The target is the thiamine biosynthesis protein ThiS from Desulfovibrionaceae.

Target sequence: MDIVMNGKNVEVAGSASLLDLLELNGIDSDTVVIELNGQIIPSVEFDSVELNNGDHLEVLRFVGGG

Starting antibody Fv, numbered sequentially along each chain: VH: QVQLVQSGAEVKKPGSSVKVSCKASGGTLSDSEVSWVRQAPGQGLEWMGWIVPELGYINYAQKFQGRVIITADESSNTAYMELNSLKSEDTAVYYCAKTPVERITIFSTTPFPLETIWGQGTMVTVSS VL: DIVLTQTPLSLPVSLGDQASISCRSSQSVVHSNGIQYLHWYLQKPGQSPKLLIYKVSNRASGVPDRFSGSGSGTDFTLKISRVEAEDLGVYFCSQLFSIDSITFGAGTKLELK

This is the structural model for those sequences.
């Protein structure tokens, strides 16, 4: 399936959750904030939210912390 | 070039609230995390929470959950921290700090340099 | 919460000395991507903190090369090869292992003997 991630087209394997996407790409789920189709997704829900063709993701990592 | 200018010092009574502003100039808050960190006199640094103004994402340190409200106004390029139910233990200098957020690309290995900018601090004194 | 323990809490030096400051975390701060968001700040008297070293070993813009950071996992070190008067102040380490677990060390005061 095809999704838009941070404004770029990305091909993802068929059935995938947000957590699957992060793990496949070596991204620690507790280091990022995800907005899916305009909605913030809490990290506790990453394993239950399935990706669909045409989904729009913003994935941001916090690096400073103050 | 980017500067964070905070509102002036405040003297408050126990049980009241304080709202500290943090205005960015020479840059924008929209692609940044804005953290609030306090320092009691003679003490270390304590993280209170942060906001990503672009997303409206807010996260609070557990200690402050229920007492702190962090907001941002992108049109005025200003972040705010409001602390309610003040106690004498809340006497501290309150800092805002701005760090660019990292947008993750699945295939990027480009290093992301960190640039954290701190405001000048706002002294809040809580006394009866 | 991840506790950062700094040693020493006070480090008296003479100008020109080498200085070494330790930061130990209560658990590993290595992310699955191999990156460690362990930072060092300097707070000079009467000033706000300023970023000195980010991601263990990278100097922030304008930071002299006499400052170096090293370490991995739980043990991190900040070194100053030759202390100058402008280096005096309190040094803090910080960590960001997860977005809800941001902590600072208690600080190390670098001061003249």
């Amino acid at each position: 399936m095809d999704i838009v991630m941070n404004g770029k087209n990305v091909e993802v394997a068929g059935s995938a959750s947000l957590l699957d996407l992060l793990e496949l790409n070596g991204i620690d789920s507790d280091t990022v904030v995800i907005e899916l189709n305009g909605q913030i997704i809490p990290s506790v829900e990453f394993d239950s939210v399935e990706l669909n063709n045409g989904d729009h993701l913003e994935v941001l990592r916090f690096v400073g912390g103050g | 070039q980017v500067q964070l200018v905070q509102s002036g010092a405040e003297v408050k009574k126990p049980g009241s609230s304080v709202k500290v502003s943090c205005k960015a100039s020479g840059g924008t808050l929209s692609d940044s995390e804005v953290s609030w960190v306090r320092q009691a006199p003679g003490q270390g640094l304590e993280w209170m929470g942060w906001i990503v103004p672009e997303l409206g994402y807010i996260n609070y340190a557990q200690k402050f959950q229920g007492r702190v409200i962090i907001t941002a106004d992108e049109s005025s390029n200003t972040a705010y921290m409001e602390l309610n139910s003040l106690k004498s233990e809340d006497t501290a200098v309150y800092y805002c700090a701005k760090t660019p957020v990292e947008r993750i690309t699945i295939f990027s290995t480009t290093p992301f340099p960190l640039e954290t900018i701190w405001g000048q601090g706002t002294m809040v004194t809580v006394s009866s | 919460d991840i506790v950062l323990t700094q040693t020493p809490l006070s480090l008296p030096v003479s100008l020109g000395d080498q200085a070494s400051i330790s930061c130990r975390s209560s658990q590993s701060v290595v992310h699955s991507n191999g990156i460690q968001y362990l930072h060092w700040y300097l707070q000079k008297p009467g000033q706000s903190p300023k970023l000195l070293i980010y991601k263990v070993s990278n100097r922030a813009s304008g930071v002299p090369d006499r400052f170096s950071g090293s370490g991995s996992g739980t043990d991190f070190t900040l070194k100053i090869s030759r202390v100058e008067a402008e280096d005096l102040g309190v040094y803090f380490c910080s960590q960001l292992f997860s977005i809800d677990s941001i902590t600072f060390g208690a600080g190390t005061k670098l001061e003249l003997k």

All structures here are predicted, and every binding outcome is computed from them rather than measured.

## Variant 1

Heavy-chain S35 grazes target G65 and G66, while light-chain S32 hydrogen-bonds to target D28 and the G26 backbone. What do S35T and S32R do?

Predicted affinity is about the same, so the starting design remains the parent sequence. T35 rests against G65, and R32 forms a salt bridge with D28 but gives up the G26 bond. The gains and losses may cancel.

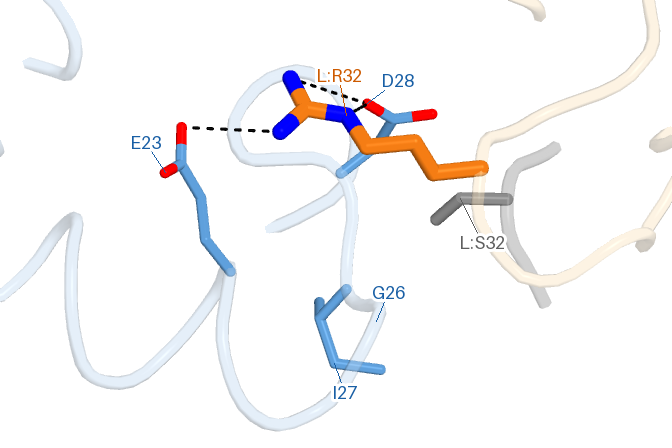
Light-chain S32R, with the old side chain gray, the new one orange, and target E23, G26, I27 and D28 blue. Dashes in these pictures mark polar contacts in a single prediction; the discussion ignores those that don't recur across predictions.

## Variant 2

Heavy-chain L114, in CDR-H3, lies against target V63 and G64. What if L114Y is paired with light-chain S32I, which removes the hydroxyl near target G26 and D28?

The modelled interface is no better or worse, and neither change is kept. Y114 hydrogen-bonds to the G64 backbone. I32 touches target I27 and D28 and retains its backbone bond to D28, which may explain why this position tolerates different side chains.

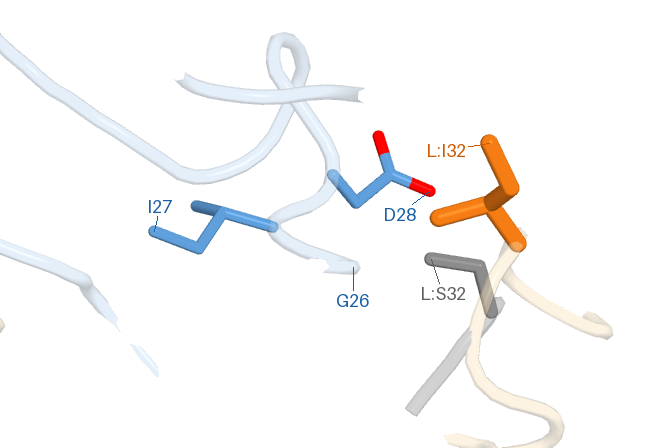
Light-chain S32I beside target G26, I27 and D28.

## Variant 3

In CDR-H2, heavy-chain L55 contacts target I40 and L60, and heavy-chain Y57 contacts target V33 and F62. How do L55F and Y57N fare?

Predicted affinity increases, and this becomes the parent sequence. F55 spreads across target V33, E35, I40, E58 and L60, while the smaller N57 touches I40. The pair may fit this largely hydrophobic patch better, but neither change can be credited alone.

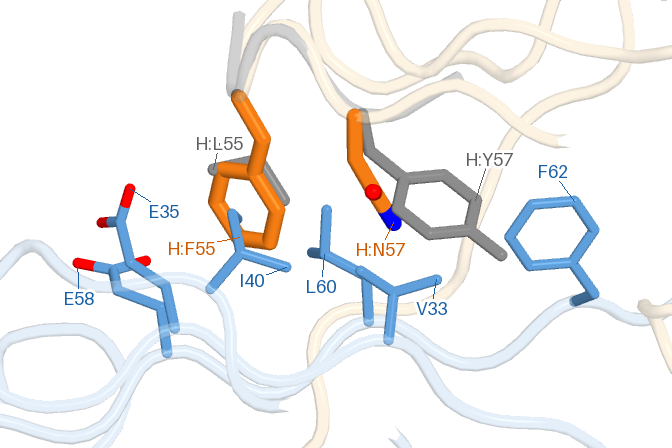
Heavy-chain L55F and Y57N with target V33, E35, I40, E58, L60 and F62.

## Variant 4

Heavy-chain E33, in CDR-H1, touches target F62 and hydrogen-bonds to the G66 backbone, while light-chain S98 only brushes target D30. What follows from E33Y and S98Y?

The variant is predicted to bind worse and is dropped. Y33 keeps F62 but bonds to the target's G64 backbone instead, and Y98 leans on D30. Light-chain N33 loses its hydrogen bonds to target G26 and D28, suggesting that the added bulk disturbs neighbouring contacts.

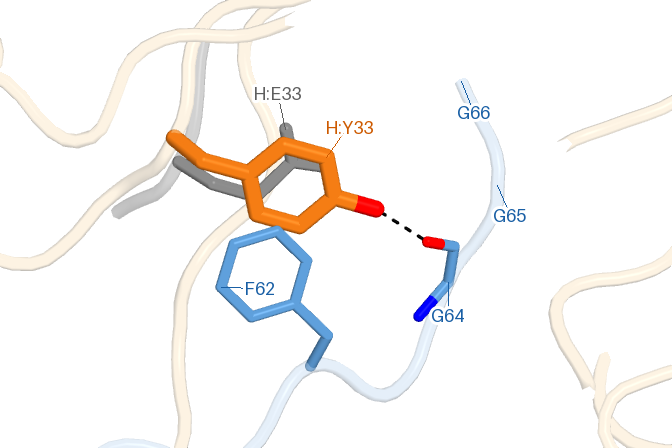
Heavy-chain E33Y near target F62, G64, G65 and G66.

## Variant 5

Heavy-chain F107 has no lasting contact with the target, whereas light-chain L96, in CDR-L3, meets target F62. What is the effect of F107E with L96P?

The pair is predicted to destabilize the complex, so the parent sequence stays. The variant cannot be placed reliably on the target, leaving its contacts unknown. Proline might distort CDR-L3, or glutamate might be unwelcome on this acidic target.

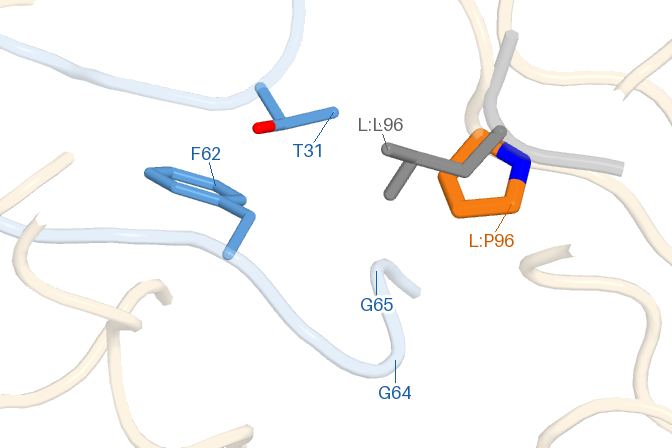
Light-chain L96P, overlaid on the parent's pose, with target T31, F62, G64 and G65.

## Variant 6

Heavy-chain R103 forms a salt bridge with target E58 and lies along L60, while heavy-chain S108 has no regular partner. How does the complex respond to R103S and S108H, both in CDR-H3?

Predicted affinity decreases sharply, and both changes are discarded. No trustworthy pose emerges. Losing the long side chain beside L60 is one possible cause, but an effect of H108 cannot be excluded.

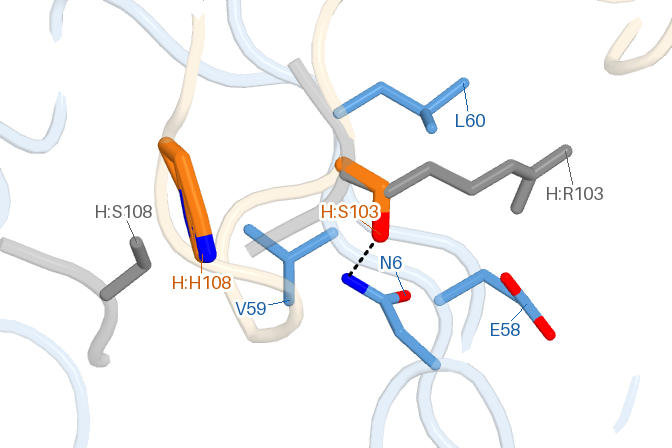
Heavy-chain R103S and S108H with target N6, E58, V59 and L60.

## Variant 7

Heavy-chain F55 covers target V33, E35, I40, E58 and L60, and heavy-chain T99 touches target G64. What happens with F55Y and T99I?

The modelled interface deteriorates, and the parent sequence is retained. Y55 hydrogen-bonds to E58 but leaves V33 and I40. I99 contacts the target's glycine tail, G64 to G66, and heavy-chain E33 loses its bond to G66. The hydroxyl may draw the ring off its hydrophobic patch, or isoleucine may crowd the tail.

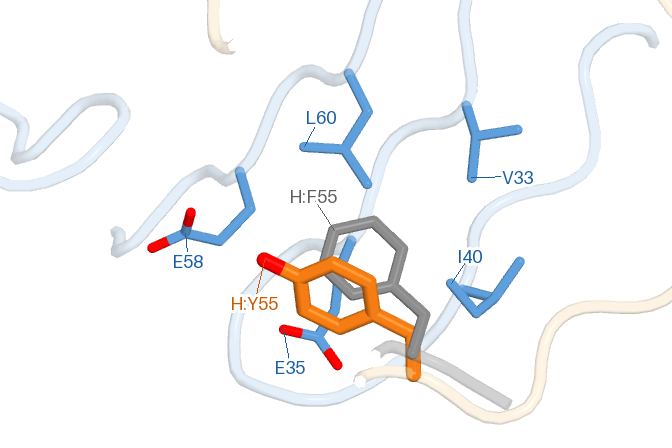
Heavy-chain F55Y among target V33, E35, I40, E58 and L60.

## Variant 8

Heavy-chain F107, in CDR-H3, makes no consistent target contact. What does adding a hydroxyl through F107Y do?

This variant is predicted to bind more tightly and becomes the parent sequence. Y107 rests on target V10 and hydrogen-bonds to the E11 backbone. Tyrosine probably suits this strand because it offers both a ring for packing and a polar group for anchoring.

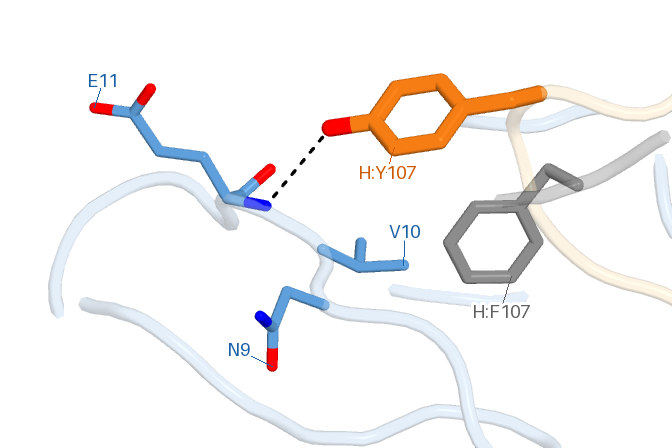
Heavy-chain F107Y near target N9, V10 and E11, with the earlier binder overlaid on the new pose.

## Variant 9

Heavy-chain R103 now touches target N6 and L60 and pairs with E58, while heavy-chain L114 contacts target V63 and G64. What comes of R103K and L114M?

Together they are predicted to stabilize the complex, and both are carried forward. K103 keeps N6 and L60 without the salt bridge, so that bridge appears dispensable. M114 has the same partners as leucine did. The contacts do not explain the gain.

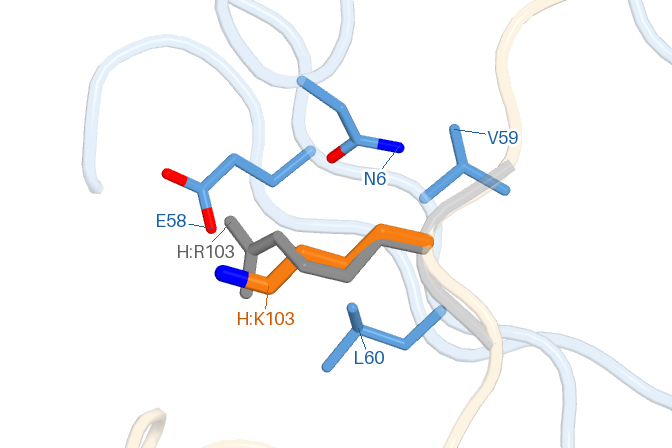
Heavy-chain R103K beside target N6, E58, V59 and L60.

## Variant 10

Heavy-chain T105 lies against target K8. Light-chain H31, in CDR-L1, hydrogen-bonds to target D28 and touches T31. How do the charges introduced by T105D and H31K play out?

Predicted affinity increases greatly, making this the parent sequence. D105 forms a salt bridge with K8, and K31 forms one with target D30 while still touching D28 and T31. Matching local charges probably drives the gain, though each change's share is unknown.

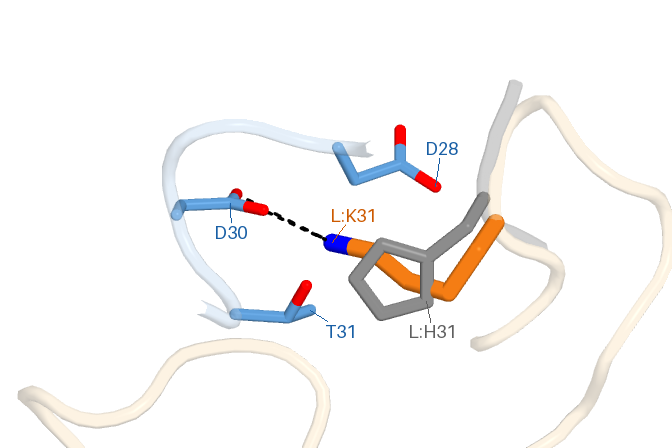
Light-chain H31K with target D28, D30 and T31.

## Variant 11

Heavy-chain S35 and light-chain H39 hydrogen-bond to the target backbone at G65 and V63, respectively. What results from S35Y and H39Y?

The variant is predicted to bind far more weakly and is set aside. Y35 has no stable target contact, Y39 bonds to the G64 backbone instead, and heavy-chain W118 loses target G66. Two large rings probably leave the tail too little room.

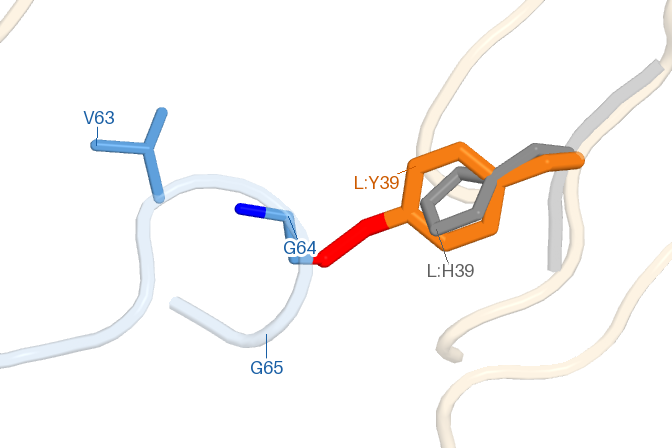
Light-chain H39Y near target V63, G64 and G65, with the earlier binder overlaid on the new pose.

## Variant 12

Heavy-chain F112, in CDR-H3, presses against target V63, while light-chain F97 only skims target D30 and T31. Where do F112L and F97Y lead?

Predicted affinity decreases, so neither is adopted. L112 no longer holds V63, and Y97 remains marginal. The lost hydrophobic contact is the likelier cause, although the changes are not tested separately.

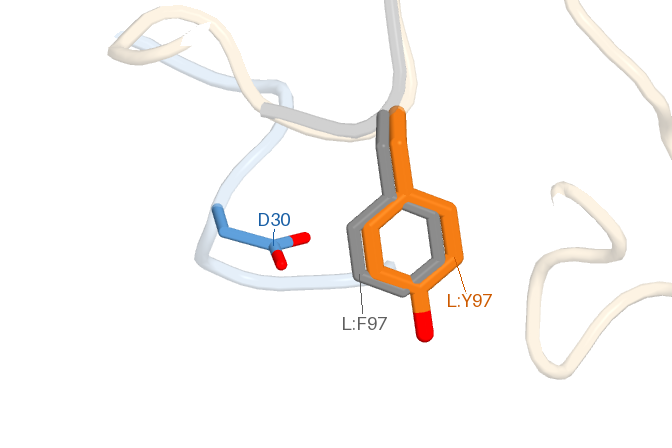
Light-chain F97Y beside target D30.

## Variant 13

Heavy-chain V101 contacts target L60 and F62. Light-chain I99 contacts target T31 and F62 and shares a backbone hydrogen bond with D30. What do V101R and I99F bring?

The modelled interface deteriorates severely, and the parent sequence stands. The pose is too uncertain to assign contacts. Both positions flank F62, so a buried charge, a bulkier ring, or both could plausibly disrupt the packing there.

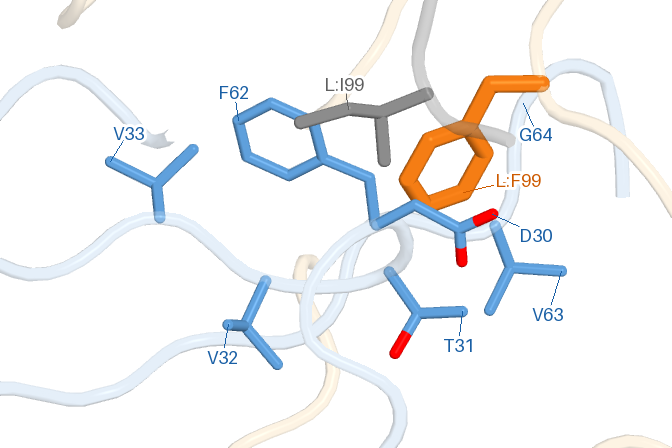
Light-chain I99F with target D30 to V33 and F62 to G64.

## Variant 14

Heavy-chain S35 bonds to the target's G65 backbone, and heavy-chain T99 now lightly brushes target V63, G64 and G66. How do S35I and T99L compare?

This variant is predicted to bind worse and is not kept. I35 touches G66 without the serine's hydrogen bond, and L99 touches G64 and G65. Meanwhile, G66 loses its contact with heavy-chain W118 and its bond to light-chain Y41. The larger hydrophobic side chains seem to displace the tail.

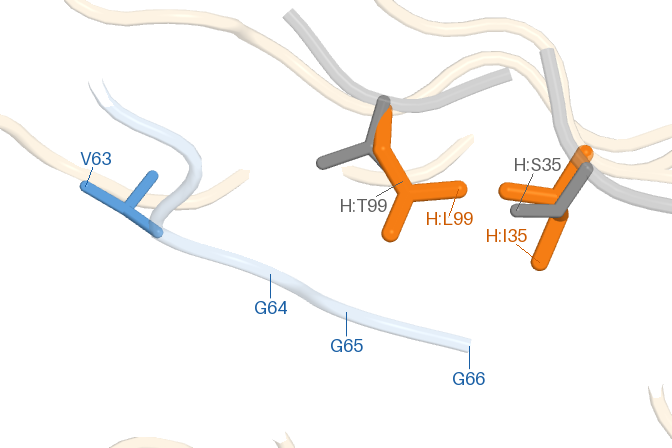
Heavy-chain S35I and T99L around target V63 to G66.

## Variant 15

Heavy-chain F55 spans target V33, I34, E35, I40, E58 and L60, while light-chain F97 scarcely reaches target D30 and T31. What happens with F55L and F97H?

Predicted affinity is essentially unchanged, and the parent sequence stays. L55 keeps only E35 and L60, and H97 remains peripheral. Phenylalanine's broader coverage may therefore matter less than it appears to.

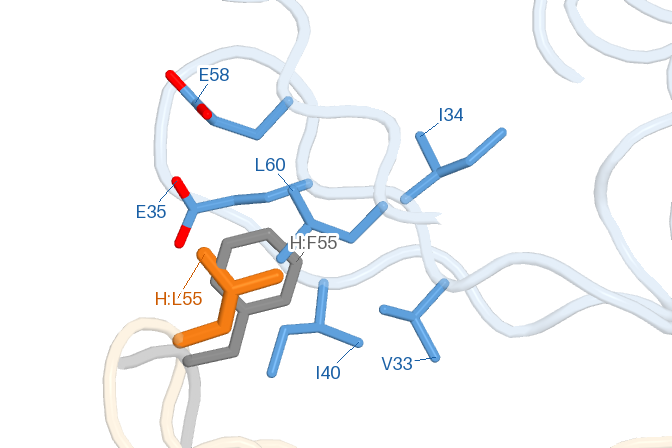
Heavy-chain F55L with target V33, I34, E35, I40, E58 and L60.

## Variant 16

Heavy-chain A97, at the base of CDR-H3, touches target G66. What does A97E do on its own?

The variant is predicted to bind about as well, and the change is not carried forward. E97 adds a hydrogen bond to the G66 backbone. Heavy-chain V37 gains packing against G66 while light-chain Y41 loses it, which suggests an even trade.

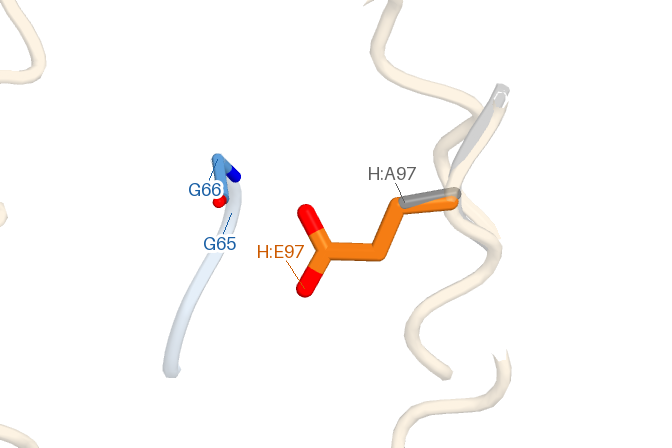
Heavy-chain A97E beside target G65 and G66.

## What this target wants

The best design is variant 10, which is predicted to bind far better than the start. It carries heavy-chain L55F, Y57N, R103K, T105D, F107Y and L114M, plus light-chain H31K.

Final sequence: VH: QVQLVQSGAEVKKPGSSVKVSCKASGGTLSDSEVSWVRQAPGQGLEWMGWIVPEFGNINYAQKFQGRVIITADESSNTAYMELNSLKSEDTAVYYCAKTPVEKIDIYSTTPFPMETIWGQGTMVTVSS VL: DIVLTQTPLSLPVSLGDQASISCRSSQSVVKSNGIQYLHWYLQKPGQSPKLLIYKVSNRASGVPDRFSGSGSGTDFTLKISRVEAEDLGVYFCSQLFSIDSITFGAGTKLELK

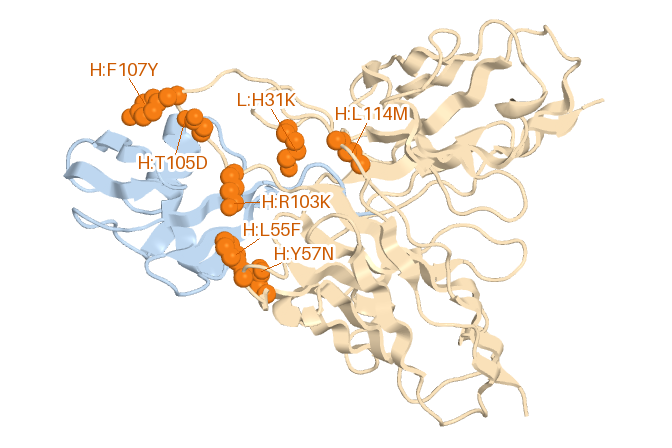
The final complex, with the target pale blue, the binder pale orange, and side chains that differ from the start as orange spheres.

The predictions favor a hydrophobic core around target L60, F62 and V63, built from heavy-chain W50, V52, V101, F112 and M114 and light-chain L96 and I99. Either phenylalanine or leucine appears to serve at heavy-chain 55. Heavy-chain E102 and I104 pair their backbones with target R61 and V59, with a long, positive side chain between them at 103.

Around this core, they favor matched polar groups: heavy-chain aspartate 105 facing target K8, light-chain lysine 31 facing target D30, and heavy-chain tyrosine 107 beside target V10. Only the tyrosine's benefit is shown in isolation.

The target's glycine tail appears to need room and backbone hydrogen bonds, provided by small residues at heavy-chain 35 and 99 and by light-chain H39 and Y41. Although the evidence comes from paired changes, the predictions argue against crowding this tail, adding charge or bulk beside target F62, placing proline at light-chain 96, or introducing serine at heavy-chain 103 or leucine at heavy-chain 112.